# Reading side chains in a minibinder against a SleB domain protein

The target is a cell wall hydrolase SleB domain-containing protein from Alphaproteobacteria.

Target sequence: MTRPLLVPEPHRAPSLPADSGQDTLARAIWAHGHGRGVRAMEALAAMALNARHGQPGRSLVQVVRDPMLFAAWGPDDPRHGPMLAVDGGDLSFAAAHRIARRAIAGLDLIVAGANRFLDDADPVPAWAVGLTPVAVLAGFSFYRV

Starting binder sequence: MSEEERIYKQKRKIQTEKDIKRGEAALEKAKKNPKATPKEIQFLEDIIEFLKNELAELKEILA

Predicted complex (target, then binder):
């Protein structure tokens, strides 16, 4: 039987559950970024942390589960079911967890302070009309809104 | 570093080594599969490289 020390970081930060924010973020970046590469998932995680820093009254879970930030958290999005079903047997999800953990540790400026993204294959949402992306990579456009 | 932190990082190192082996096996299978696309192969290579970089960092920390 595995000791609690095998759970990431709970013994060094006992006042904070280590898993819910990291897992919520890992699922979001996997849902949108798997198949696009590690850099895509890193960019999405960095964007999410920027969005969270702009909303100091909200937890990372609250920010990331907003379907306006990550459409996959919307129950009608076709990525929603696969996002909830994925587990550590998927290598890209295992990588997504490591990427989420690094982003939460505060190590990222990849996307020039962007706090929103869109997939370039998707229709331009109303909030993006007339805006110029601050970064573009992996088929995503990143915006500071 | 505390002994608890060292034990935790050692477990991460072992899991990272296992994940690299899984990734390398998946990559070899994909290279032999005529339906595997170049993008799928590149994605597996990216994941493996990311894991190897993390393993190197863990080895430095645990040295």

Every structure and binding effect described here is a computer prediction, not a measurement.

## 1. E5D

The starting design is our first reference, the best design so far. Glu5, in the binder's first helix, has no steady contact with the target. Does E5D leave predicted binding intact?

Result: Yes, essentially untouched. Asp5 finds no lasting partner either, although the binder shifts on the target. Shortening this side chain probably costs little, and the reference keeps Glu5.

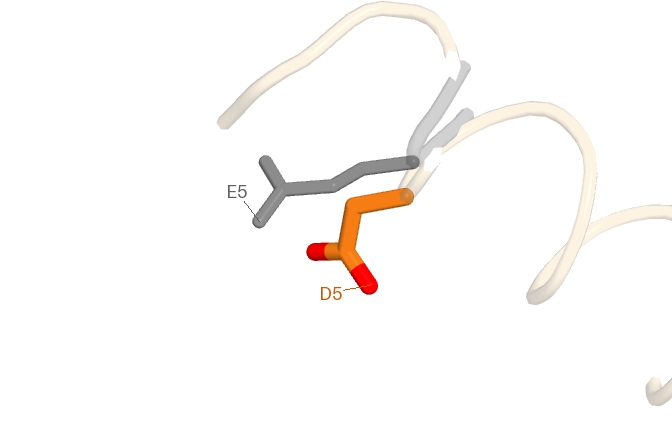
E5D, with the old side chain gray and the new one orange; target residues are blue in close-ups, but none is near enough to draw here. In every panel, a dashed line is a polar contact in that particular model; the description keeps to bonds found in a majority of the models.

## 2. R22W

Arg22, in the first helix, hydrogen-bonds to the backbone of target Gly88 and Gly89 and rests against Leu91. What is the predicted effect of R22W on binding?

Result: None. The hydrogen bonds disappear and the binder repositions, with Trp22 meeting target Glu9, Arg12, Gly89, Asp90 and Leu91. The broad indole ring may make up for the lost bonds. Arg22 stays.

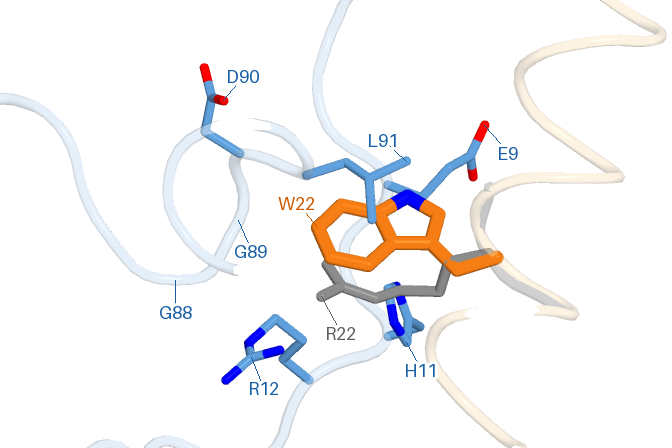
R22W with target Glu9, His11, Arg12 and Gly88 through Leu91.

## 3. D46L

Asp46, in the binder's second helix, lies against target Val38. Is the D46L mutant predicted to be a stronger binder than the reference, or a weaker one?

Result: A much weaker one. Leucine looks a natural partner for valine, yet the mutant cannot be placed reliably on the target. The old contact does not explain the loss.

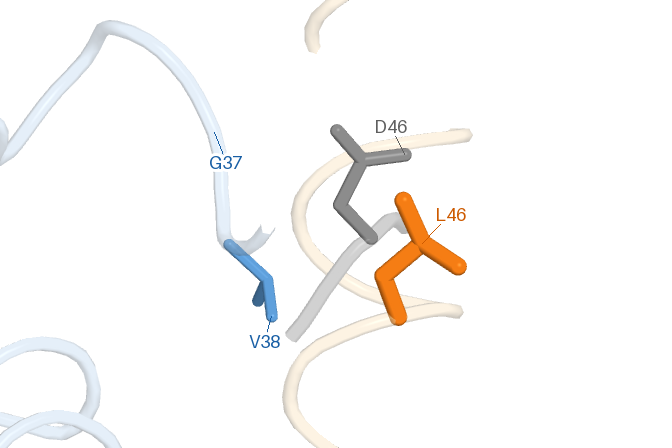
D46L beside target Gly37 and Val38.

## 4. E4A

Glu4, near the start of the first helix, makes no consistent contact with the target. Does E4A preserve predicted binding?

Result: Yes, it is about the same. Ala4 also stays out of the interface, which suggests that the charge here matters little. The change is not carried forward.

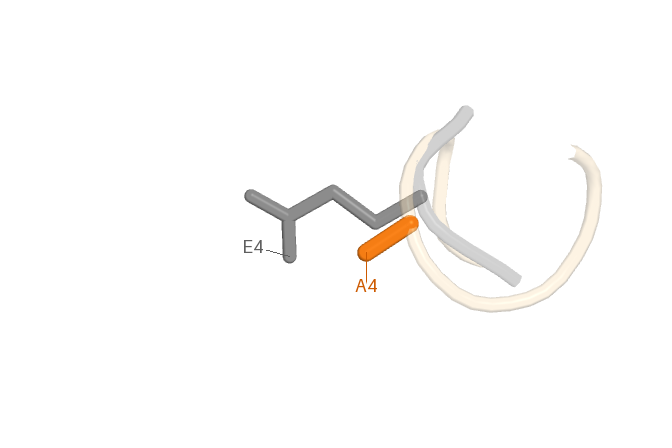
E4A, with no target residue close enough to be drawn.

## 5. D46M

D46M replaces the binder's aspartate next to target Val38 with flexible, uncharged methionine. Which word describes the predicted consequence for binding?

Result: Decline, and a steep one. No dependable arrangement of the complex emerges. Since a flexible chain fares as poorly as branched leucine, the trouble may be the loss of a small, charged group.

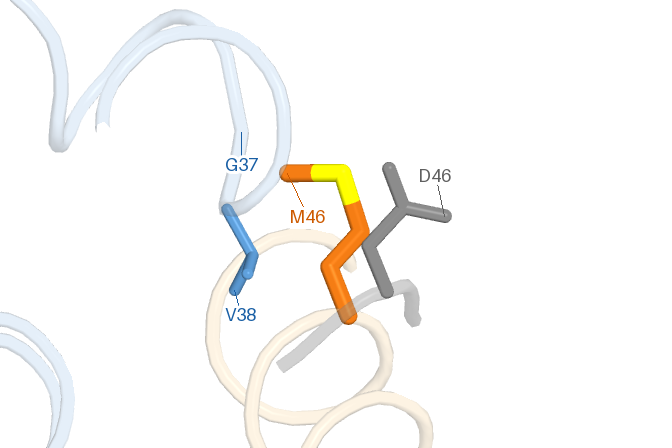
D46M near target Gly37 and Val38.

## 6. D46W

D46W puts a large aromatic ring where the binder's Asp46 touches target Val38. Should we expect stronger or weaker binding than the reference?

Result: Far weaker in the prediction, with no trustworthy binding position. Three differently shaped hydrophobic residues have now failed here, so aspartate's charge, polarity or compactness is probably what counts. Asp46 remains.

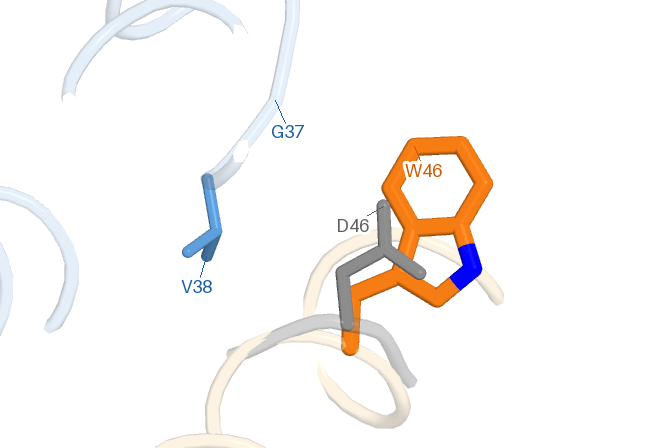
D46W alongside target Gly37 and Val38.

## 7. E54T

Glu54, in the second helix, lies along target Arg98 and forms a salt bridge with it. Does E54T leave predicted binding intact?

Result: Yes, and it improves it. Thr54 only grazes Arg98, and binder Thr16 loses its close packing against that arginine. These contacts do not account for the gain, though a shorter, neutral side chain may leave Arg98 more room. E54T enters the reference.

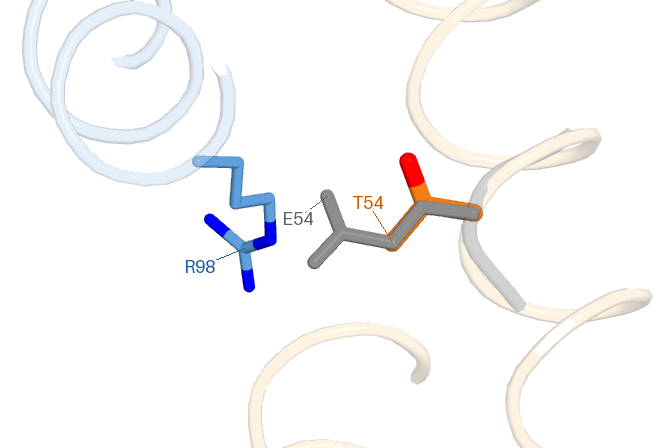
E54T next to target Arg98.

## 8. L51V

Leu51, also in the second helix, leans on target Arg98. What does L51V do to predicted binding?

Result: Decline, by a wide margin. The mutant's position on the target is uncertain, so new contacts cannot be read. Valine is still hydrophobic but shorter, and it may fail to reach the target from here.

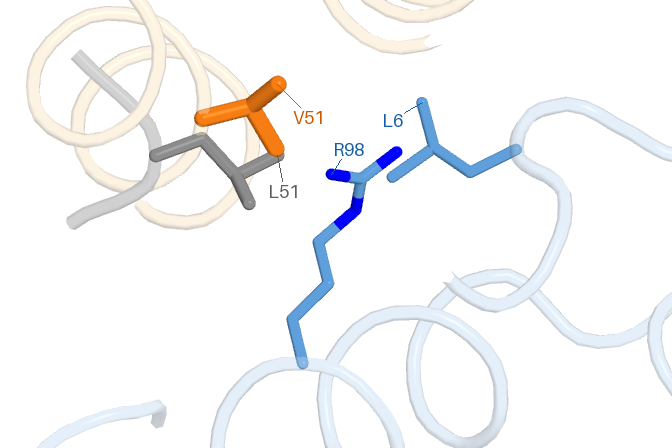
L51V with target Leu6 and Arg98.

## 9. K39Y

Lys39, early in the second helix, has no persistent partner on the target. Which better describes the K39Y mutant as modelled: a stronger binder than the reference, or a weaker one?

Result: A far weaker one, without a well-defined complex. The contacts offer no explanation. A residue that does not steadily touch the target is not necessarily free to change, and Lys39 is retained.

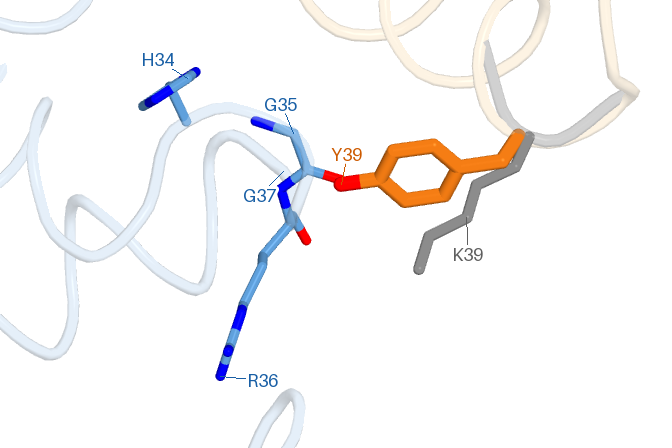
K39Y with target His34, Gly35, Arg36 and Gly37.

## 10. L51F

L51F exchanges the binder's leucine beside target Arg98 for phenylalanine. Does predicted binding survive the change?

Result: Yes, and it improves. Phe51 keeps the contact with Arg98 and also reaches Leu91, Ala94 and Ala95 on the same target helix. The small alanines probably leave a shallow nonpolar surface that the ring covers better than leucine or valine can. The reference now carries E54T and L51F.

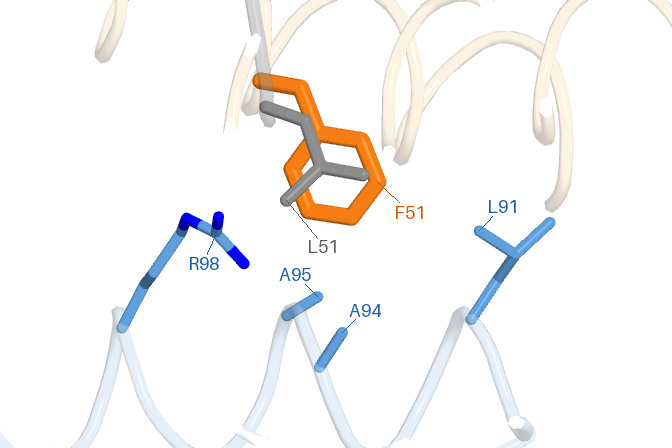
L51F with target Leu91, Ala94, Ala95 and Arg98.

## 11. D19P

Asp19, in the first helix, forms a salt bridge with target Arg98. What verdict sums up the predicted binding effect of D19P?

Result: Decline, a severe one, with no credible placement of the binder. Proline cannot form the salt bridge, which is a likely cause. It also lacks the backbone amide hydrogen that a helix uses, so distortion may add to the cost.

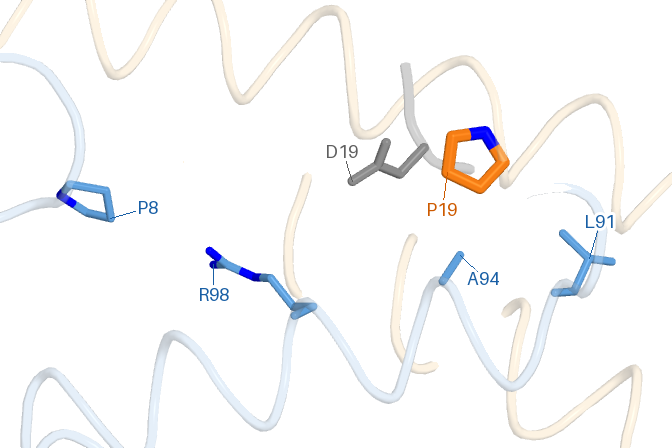
D19P with target Pro8, Leu91, Ala94 and Arg98.

## 12. R22F

In the current reference, binder Arg22 hydrogen-bonds to the backbone of target Gly88 and Gly89 while nestling against Gly89 and Leu91. Is the R22F mutant predicted to bind more strongly or more weakly?

Result: Much more weakly, and how it would sit is unclear. Phenylalanine's ring cannot make those hydrogen bonds. It may also be too small to compensate as tryptophan seemed to, although that change was made in an earlier reference.

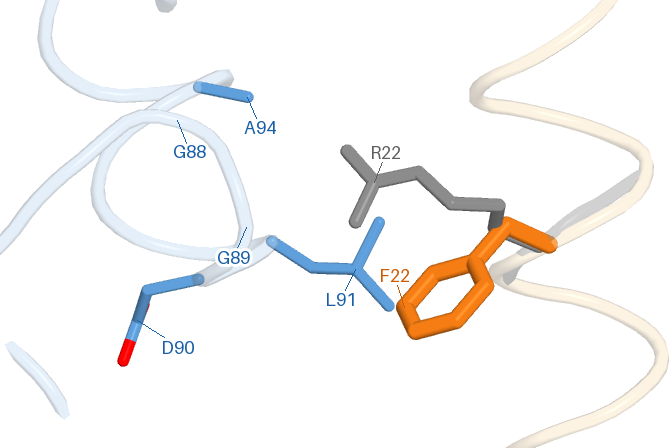
R22F with target Gly88 through Leu91, and Ala94.

## 13. F50Q

Phe50, in the second helix, contacts target Val38, Ala95, Arg98, Ile99 and Arg102. Does F50Q leave predicted binding intact?

Result: No, it greatly impairs it, and the modelled complex becomes unreliable. Target Val38, Ala95 and Ile99 form a hydrophobic patch, where glutamine's amide would probably give up water without finding good hydrogen-bond partners.

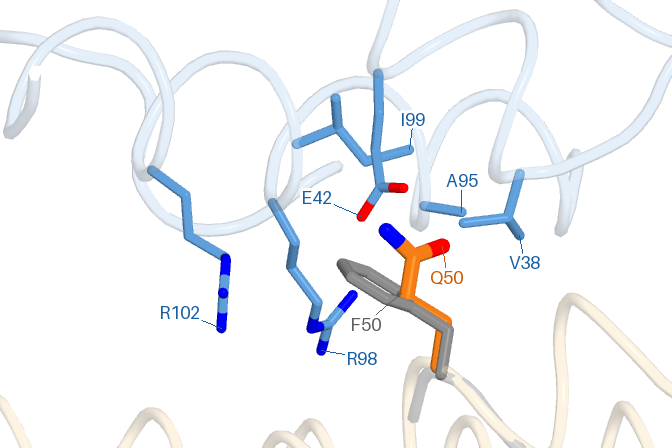
F50Q with target Val38, Glu42, Ala95, Arg98, Ile99 and Arg102.

## 14. F51D

Binder Phe51 covers target Leu91, Ala94, Ala95 and Arg98. How does predicted binding respond to F51D?

Result: Decline, and a large one. Aspartate could in principle pair with Arg98, but no convincing bound structure appears. The change likely both removes useful bulk and sets a charge against a mostly nonpolar surface.

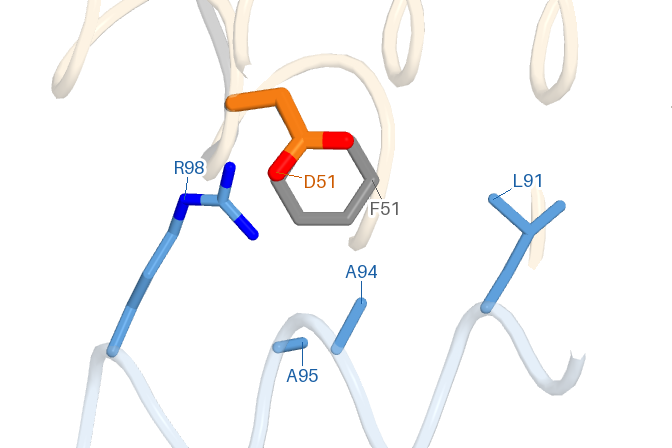
F51D with target Leu91, Ala94, Ala95 and Arg98.

## 15. R22Y

R22Y puts a ring with a hydroxyl in place of the binder arginine that bonds to the backbone of target Gly88 and Gly89. Is the predicted binding stronger than the reference's, or weaker?

Result: Far weaker, with no settled position on the target. One hydroxyl on a rigid ring probably cannot imitate arginine, whose flexible chain offers several hydrogen-bond donors to the loop. The reference keeps Arg22.

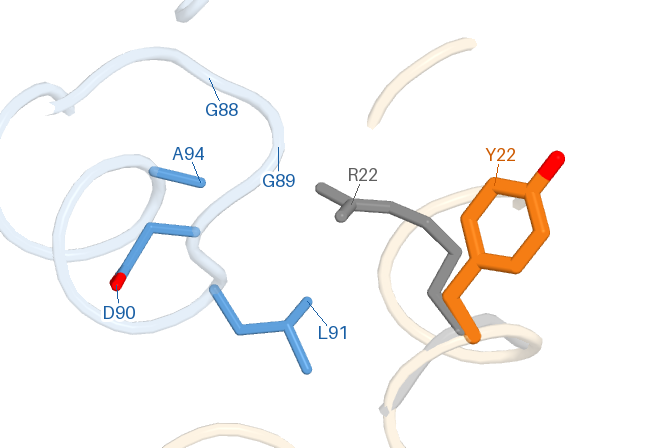
R22Y with target Gly88, Gly89, Asp90, Leu91 and Ala94.

## 16. T54D

Binder Thr54 now sits against target Arg98. Does T54D, which returns a negative charge to this position, preserve predicted binding?

Result: No, it impairs it, even though Asp54 forms salt bridges with target Arg98 and Arg102. Both acidic residues tried here trail threonine, so the bridges may not repay the cost of stripping water from the charges. Thr54 stays.

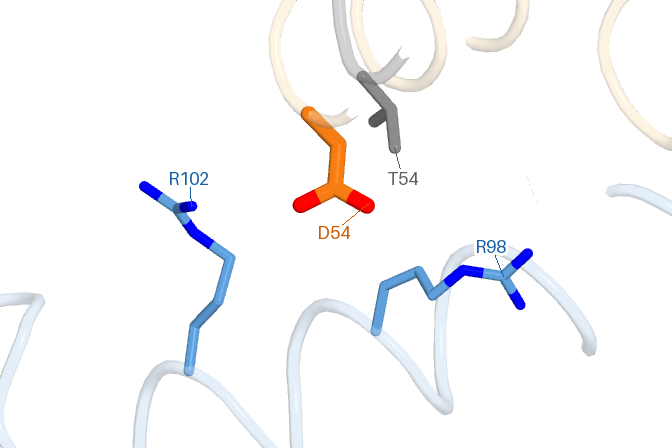
T54D with target Arg98 and Arg102.

## 17. F50V

Binder Phe50 spans target Val38, Ala95 and Ile99 and extends to Arg98 and Arg102. Which word captures the predicted binding consequence of F50V?

Result: Improvement, and a large one. Val50 keeps the hydrophobic partners and no longer touches the arginines. Binder Phe43 and Asp46 pick up contact with target Val38, while Phe43 leaves Gly35. A compact nonpolar side chain may let the second helix settle more snugly. F50V joins the reference.

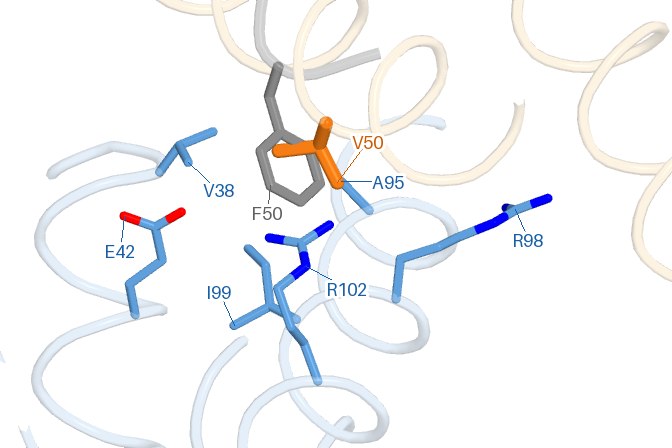
F50V with target Val38, Glu42, Ala95, Arg98, Ile99 and Arg102.

## 18. D19M

Binder Asp19 still holds its salt bridge to target Arg98. Is the D19M mutant a stronger or a weaker predicted binder than the reference?

Result: A much weaker one. Met19 only brushes target Gly88, Leu91, Ala94 and Arg98. The binder shifts, and its Arg22 loses the hydrogen bond to Gly88. Methionine suits helices well, so the missing salt bridge is the likely cause it shares with proline.

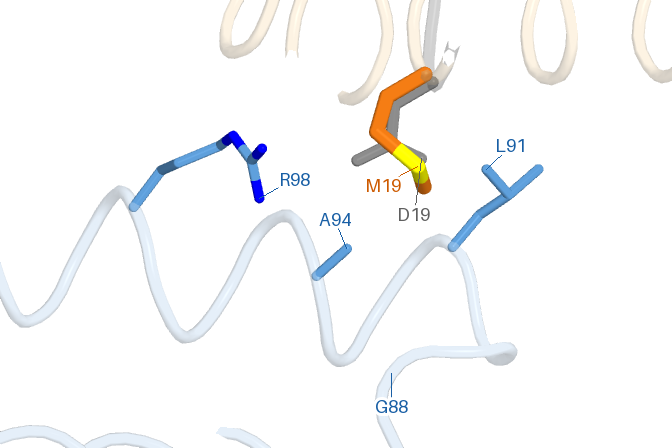
D19M with target Gly88, Leu91, Ala94 and Arg98.

## The best design

The best design overall is mutant 17, which combines F50V, L51F and E54T. It is predicted to bind far better than the start, and its interface is modelled with confidence.

Final binder sequence: MSEEERIYKQKRKIQTEKDIKRGEAALEKAKKNPKATPKEIQFLEDIIEVFKNTLAELKEILA

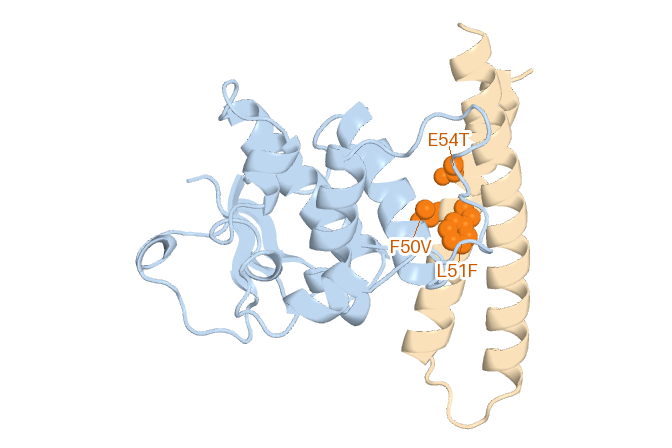
The whole final complex, with the target pale blue, the binder pale orange and the side chains changed by F50V, L51F and E54T as orange spheres.

## What this target wants from a binder

The predictions favor a hydrophobic face on the binder's second helix, laid against target Val38 and the helix running from Leu91 to Arg102. Binder Phe43 meets target His34, Gly37, Val38, Met41 and Ser92, and Ile47 meets Leu91, Ser92 and Ala95, though neither position was varied. Size preferences differ between neighbors: position 50 does best with compact valine against Val38, Ala95 and Ile99, while position 51 does best with phenylalanine over Leu91, Ala94 and Ala95.

Around this core, the predictions favor particular polar residues. Binder Asp19 pairs with target Arg98, which also hydrogen-bonds to binder Thr16, and Arg22 holds the backbone of the target's glycine loop. Position 54 prefers small, neutral threonine, which in the final design touches Arg98 and hydrogen-bonds to Arg102. Asp46 and Lys39 are worth keeping, although their contacts do not show why.

The predictions argue against glutamine at binder position 50, valine or aspartate at 51, acids at 54, hydrophobic residues at 46, tyrosine at 39 and loss of the acid at 19. At 22, phenylalanine and tyrosine fare badly, and tryptophan only breaks even. The changes tried at 4 and 5 offer no predicted advantage.